Interface edits in an antibody Fv directed against the ZHER2 Affibody

The target is the engineered protein ZHER2 Affibody: MGSSHHHHHHLQVDNKFNKEMRNAYWEIALLPNLNNQQKRAFIRSLYDDPSQSANLLAEAKKLNDAQAPK

The starting Fv, numbered sequentially along each chain, is: VH: QITLKESGPTLVKPTQTLTLTCSFSGFSLNSKGVAVGWIRQPPGKALEWLALIFSRNQKFHTTSLKTRLTISKDTSKNQVVLTMTNMDPVDTATYYCARGDYGTVSDPDDLHIWGQGTTVTVSS VL: ELVLTQPPSVSAAPGQKVTISCSGSSSNFGKAALSWYQQLPGTAPKLLIYDYTDRPSGIPDRFSGSKSGTSATLGITGLQTGDEADYYCGTTDMLGLAIVFGGGTELTVL

All structures and outcomes here are computational predictions, and none has been confirmed by experiment.

(1) Heavy-chain Asp109Gly + light-chain Asp51Ala removes two carboxylates, the first grazing target Trp26 and the second salt-bridged to target Arg22. With these edits, the binder is predicted to hold the target less firmly than the starting design. No reliable pose emerges, though leaving Arg22 without its counter-charge is a plausible cost.

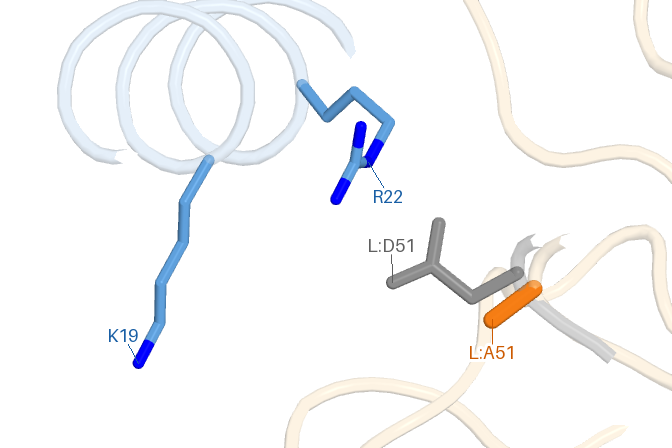
Light-chain Asp51Ala, with the old side chain gray, the new one orange, and target Lys19 and Arg22 blue. Each close-up shows one of several predicted models, with close polar atoms joined by dashes; the discussion ignores those that don't recur across predictions.

(2) Heavy-chain Thr104Gly + light-chain Gly96Glu changes a threonine that skims target Asn23 and Glu27 and a glycine that skims target Arg40. So edited, the binder is expected to bind far more readily, and becomes the running best. Gly104 makes no lasting contact and Glu96 only brushes Arg40, but the binder repositions: heavy-chain Arg56 meets target Pro32, the heavy-chain Lys59 backbone hydrogen-bonds to target Asn36, and light-chain Met94 reaches target Tyr47. Although other contacts lapse, this reseating may explain the gain.

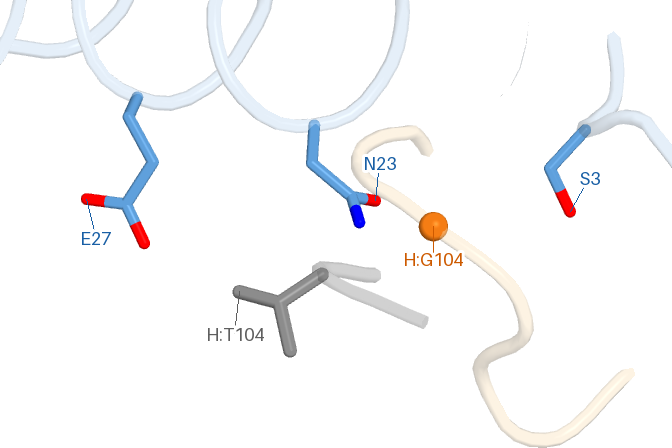
Heavy-chain Thr104Gly, with target Asn23 and Glu27.

(3) Light-chain Ala33Pro + Leu97Ile alters an alanine just reaching target Arg22 and a leucine lying against target Tyr25, Asn36 and Arg40. When these enter the running best, predicted affinity falls sharply. Pro33 packs against Arg22, Ile97 moves to target Ile43, and the shifted binder loses its heavy-chain Arg56 and Lys59 contacts. Proline's rigidity or isoleucine's branching near the backbone may disturb the seating.

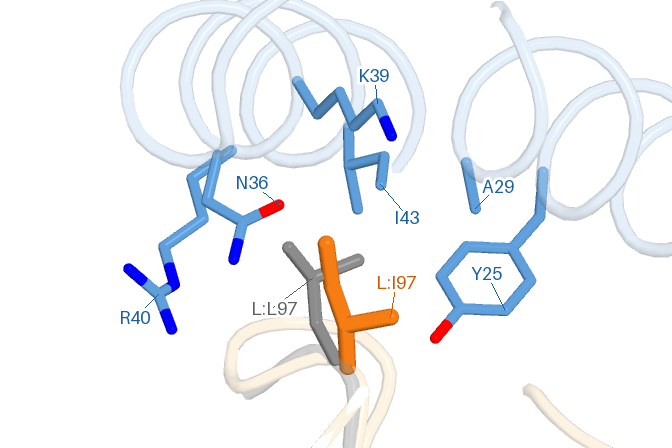
Light-chain Leu97Ile, with target Tyr25, Asn36, Arg40 and Ile43.

(4) Heavy-chain Gly104Ala + light-chain Ile99Val changes two residues without persistent target contacts. Modelled in complex, this mutant seems about as strong a binder as the running best, which is retained. Neither new residue engages the target, although light-chain Leu95 gains target Ile43. Adding or removing a methyl group here appears tolerable.

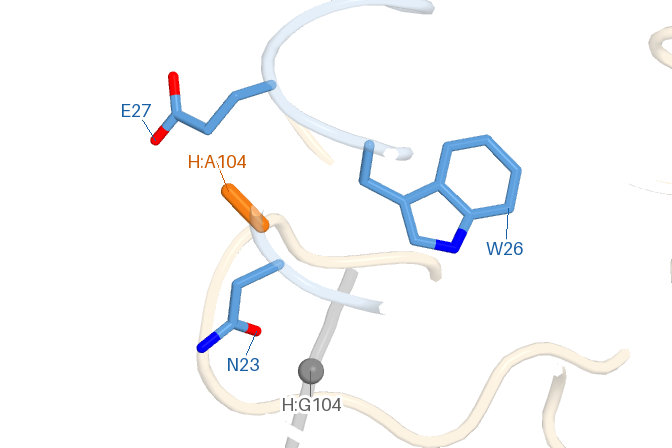
Heavy-chain Gly104Ala, the old binder overlaid on the new pose, with target Asn23, Trp26 and Glu27.

(5) Heavy-chain Gln58Asp + light-chain Ala32Gly replaces a glutamine that rests on target Leu30 and hydrogen-bonds to its backbone, and an alanine grazing target Arg22. When the pair is introduced, the predicted complex is far weaker. Its geometry is uncertain, but the shorter, charged aspartate probably cannot reproduce the amide's hydrogen bond.

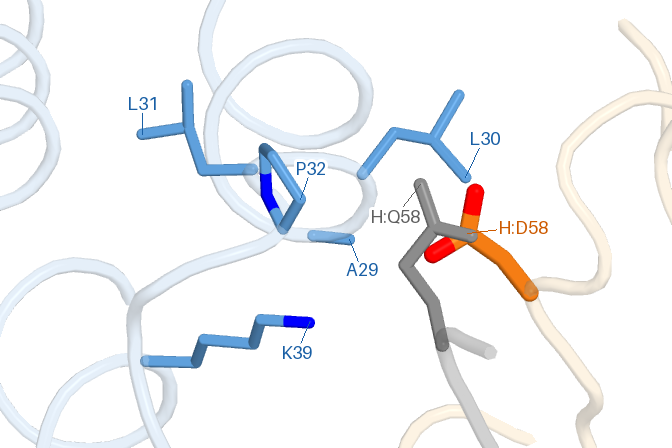
Heavy-chain Gln58Asp, with target Ala29, Leu30, Leu31 and Pro32.

(6) Light-chain Asn28Met + Ala32Leu replaces an asparagine hydrogen-bonded to target Tyr47 and the alanine beside target Arg22. Modelling suggests that the binder gains affinity, and this mutant becomes the running best. Met28 lies against Tyr47, which also hydrogen-bonds to light-chain Ser27, while Leu32 covers target Met21, Arg22 and Tyr25. Together the larger side chains probably bury more nonpolar helical surface.

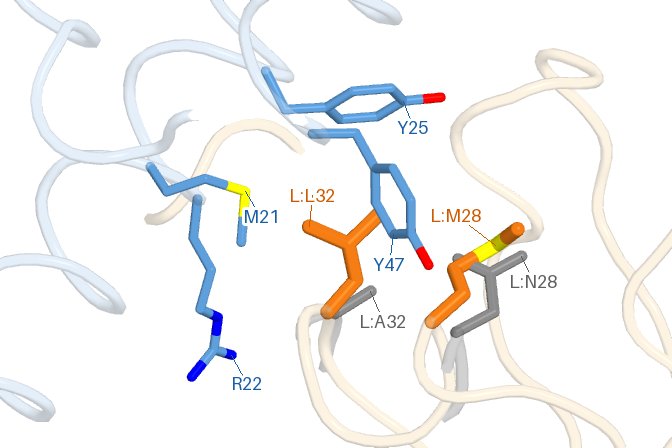
Light-chain Asn28Met + Ala32Leu, with target Met21, Arg22, Tyr25 and Tyr47.

(7) Light-chain Glu96Ser + Leu97Gln changes a glutamate whose backbone now hydrogen-bonds to target Arg40, and the leucine against target Tyr25, Asn36 and Arg40. With these edits, the binder is predicted to hold the target far less firmly. No dependable pose results; a polar amide may be a poor substitute for leucine beside the tyrosine ring.

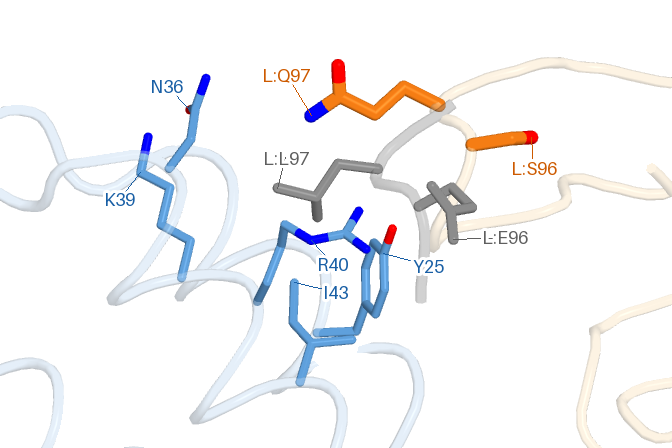
Light-chain Glu96Ser + Leu97Gln, with target Tyr25, Asn36 and Arg40.

(8) Heavy-chain Arg56Trp + Tyr102Leu exchanges residues resting on target Pro32 and Trp26, respectively. Carrying both, the binder is expected to bind far less readily. The mutant cannot be placed with confidence, so crowding at Pro32 and lost aromatic packing at Trp26 remain conjectures.

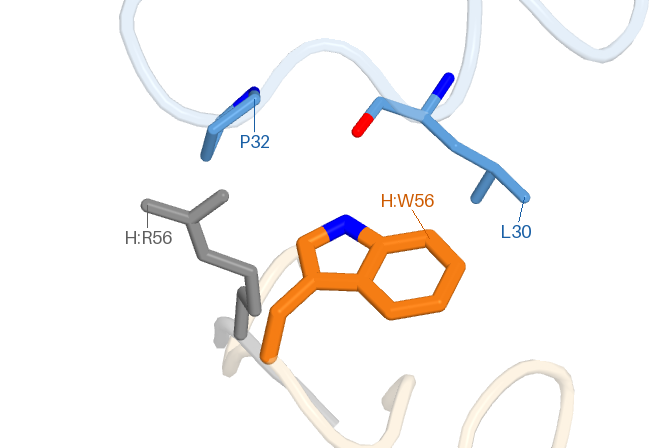
Heavy-chain Arg56Trp, overlaid on the earlier design's pose, with target Leu30 and Pro32.

(9) Heavy-chain Phe60Met + light-chain Leu32Phe replaces a ring against target Ala29 and Asn36 and the leucine covering target Met21, Arg22 and Tyr25. With both in place, computed affinity falls steeply. Met60 moves to target Trp26 and Leu30, and Phe32 trades Met21 for Trp26. Heavy-chain Lys32 loses its salt bridge to target Glu27 and heavy-chain Gln58 its hydrogen bond, losses that extra packing around Trp26 apparently cannot repay.

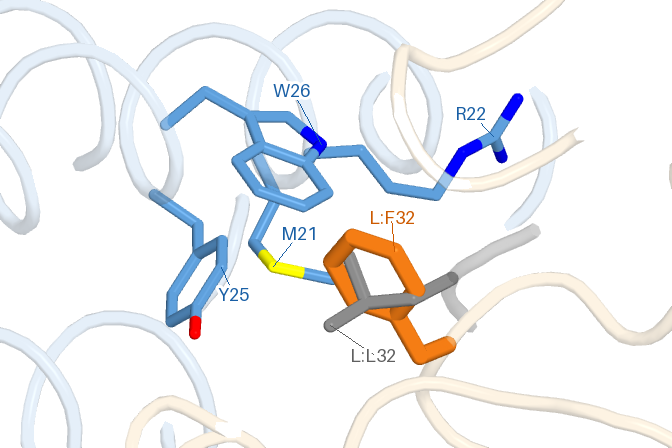
Light-chain Leu32Phe, with target Met21, Arg22, Tyr25 and Trp26.

(10) Light-chain Asp51Tyr + Met94Leu alters the salt-bridge partner of target Arg22 and a methionine spanning target Met21, Tyr25, Ile43 and Tyr47. The modelled mutant seems a far weaker binder. In a shifted pose, Tyr51 contacts target Phe17 and Lys19 and hydrogen-bonds to Arg22, which now pairs with heavy-chain Asp109. Leu94 makes only a backbone hydrogen bond to Tyr25, suggesting that methionine's flexible reach is missed.

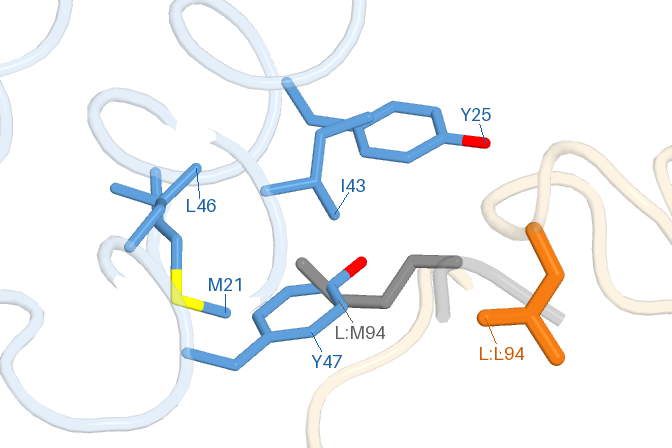
Light-chain Met94Leu, with target Met21, Tyr25, Ile43 and Tyr47.

(11) Heavy-chain Gln58Phe + light-chain Leu95Tyr replaces the glutamine bonded to target Leu30 and a leucine against target Arg44 and Tyr47. When these are introduced, the computed complex is much weaker. No pose is trustworthy, but phenylalanine cannot supply the glutamine's hydrogen bond, and either ring may crowd its site.

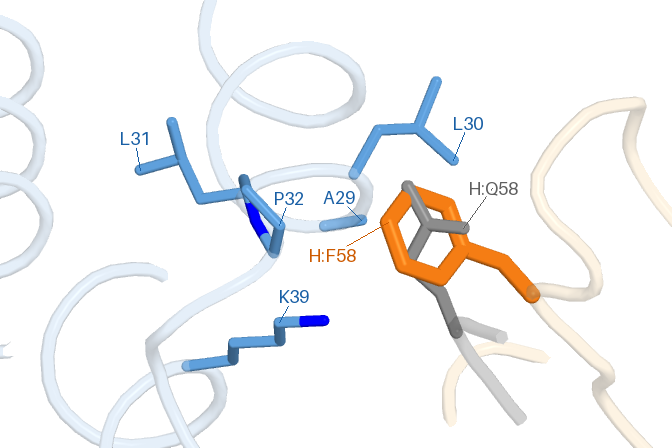
Heavy-chain Gln58Phe, with target Ala29, Leu30, Leu31 and Pro32.

(12) Heavy-chain Gly104Ser + light-chain Leu32Phe changes a glycine lacking stable contacts and the leucine on target Met21, Arg22 and Tyr25. Modelling suggests that the binder loses affinity. Ser104 stays disengaged and Phe32 keeps the leucine's partners, while light-chain Lys31 leaves target Tyr47. The ring may displace its neighbour, though the contacts explain little.

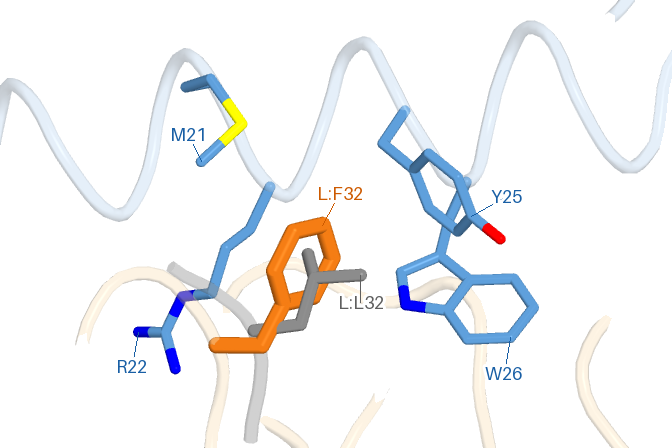
Light-chain Leu32Phe, with target Met21, Arg22, Tyr25 and Trp26.

(13) Heavy-chain Lys59Arg + light-chain Glu96Leu alters residues whose backbones hydrogen-bond to target Asn36 and Arg40, respectively. With these edits, the binder is predicted to grip far less firmly. The pose moves, both bonds disappear, and heavy-chain Arg56 leaves target Pro32. Even backbone contacts seem to depend on side chains, perhaps through loop positioning.

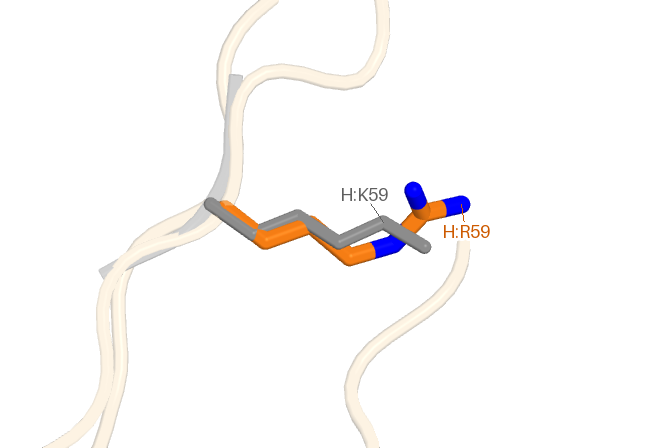
Heavy-chain Lys59Arg, the old binder overlaid on the new pose, with no target residue near enough to draw.

(14) Heavy-chain Arg56Leu + light-chain Leu97Asp replaces the arginine on target Pro32 and the leucine against target Tyr25, Asn36 and Arg40. So edited, the binder is expected to bind much less readily. Leu56 finds no steady partner, Asp97 only hydrogen-bonds to Tyr25, and heavy-chain Lys59 releases Asn36. The new bond probably cannot offset lost packing and the cost of desolvating a carboxylate.

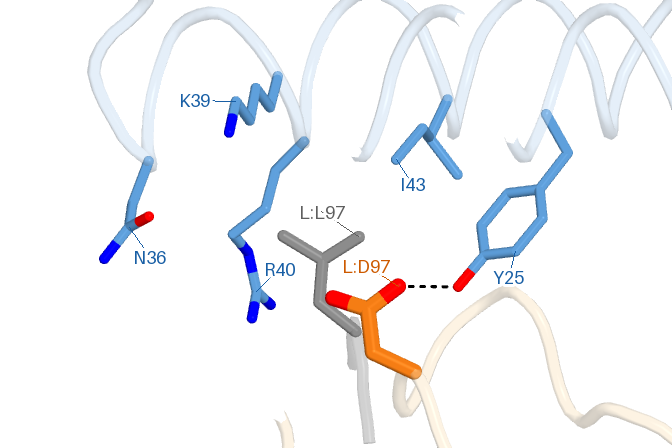
Light-chain Leu97Asp, with target Tyr25, Asn36 and Arg40.

(15) Heavy-chain Tyr102Gly + light-chain Leu32Ile changes the ring against target Trp26 and the leucine over target Met21, Arg22 and Tyr25. When these enter the binder, predicted affinity falls. Gly102 disengages, Ile32 misses Met21, and the salt bridge to target Glu27 breaks. Heavy-chain Asp107 and Asp109 settle against Trp26, but are probably poorer partners for it than an aromatic ring.

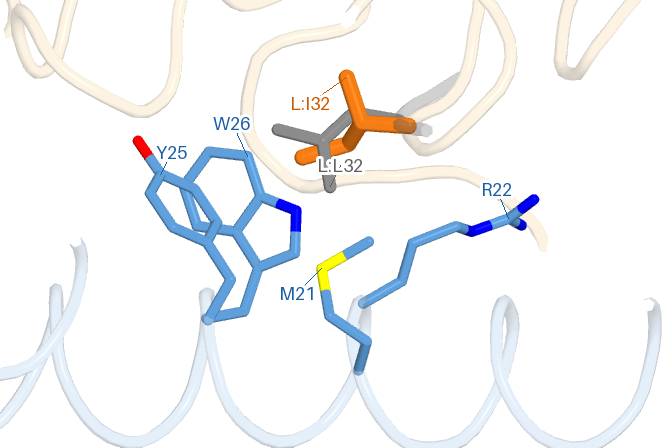
Light-chain Leu32Ile, with target Met21, Arg22, Tyr25 and Trp26.

(16) Heavy-chain Gln58Phe + light-chain Leu95Val replaces the glutamine on target Leu30 and the leucine on target Arg44 and Tyr47. Modelled in complex, this mutant seems a far weaker binder and has no well-defined pose. Phe58 fares badly whether light-chain position 95 grows or shrinks, which implicates the lost glutamine without isolating it.

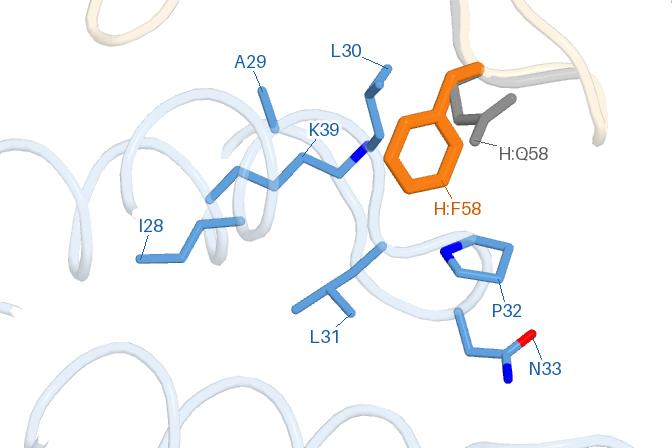
Heavy-chain Gln58Phe, overlaid on the earlier design's pose, with target Ala29, Leu30, Leu31 and Pro32.

The best design overall is mutant 6, carrying heavy-chain Thr104Gly and light-chain Asn28Met + Ala32Leu + Gly96Glu. Its interface is confidently modelled, and it is predicted to bind far better than the starting design.

Its sequence is: VH: QITLKESGPTLVKPTQTLTLTCSFSGFSLNSKGVAVGWIRQPPGKALEWLALIFSRNQKFHTTSLKTRLTISKDTSKNQVVLTMTNMDPVDTATYYCARGDYGGVSDPDDLHIWGQGTTVTVSS VL: ELVLTQPPSVSAAPGQKVTISCSGSSSMFGKLALSWYQQLPGTAPKLLIYDYTDRPSGIPDRFSGSKSGTSATLGITGLQTGDEADYYCGTTDMLELAIVFGGGTELTVL

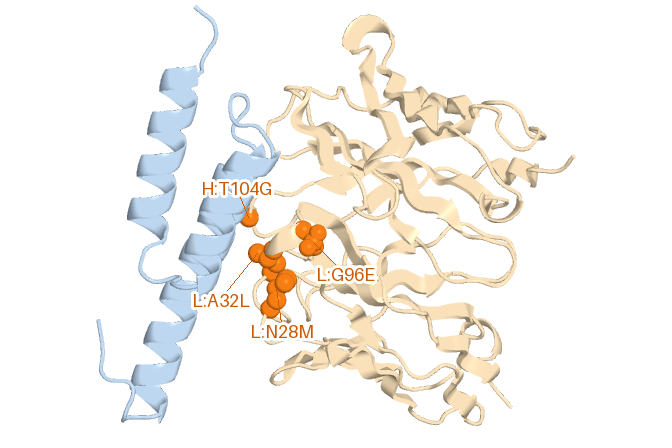
The whole final complex, with the target pale blue, the binder pale orange, and side chains differing from the start as orange spheres.

The predictions favor flexible, nonpolar light-chain side chains across target Met21, Tyr25, Ile43 and Tyr47: methionine at 28 and 94, and leucine at 32, 95 and 97. Heavy-chain aromatics cover the adjoining surface, with Tyr102 on target Trp26, Phe60 on target Ala29 and Phe54 on target Leu30. The favored polar anchors join light-chain Asp51 to target Arg22, heavy-chain Lys32 to target Glu27, and heavy-chain Gln58 to the target Leu30 backbone. The preferred seating goes with glycine or alanine at heavy-chain 104, heavy-chain Arg56 and Lys59, and light-chain Glu96.

The predictions disfavor polar side chains at light-chain 97, isoleucine at light-chain 32 or 97, phenylalanine at light-chain 32, and giving up polar anchors for extra packing. Because every mutant pairs two edits, each single-position preference remains an inference.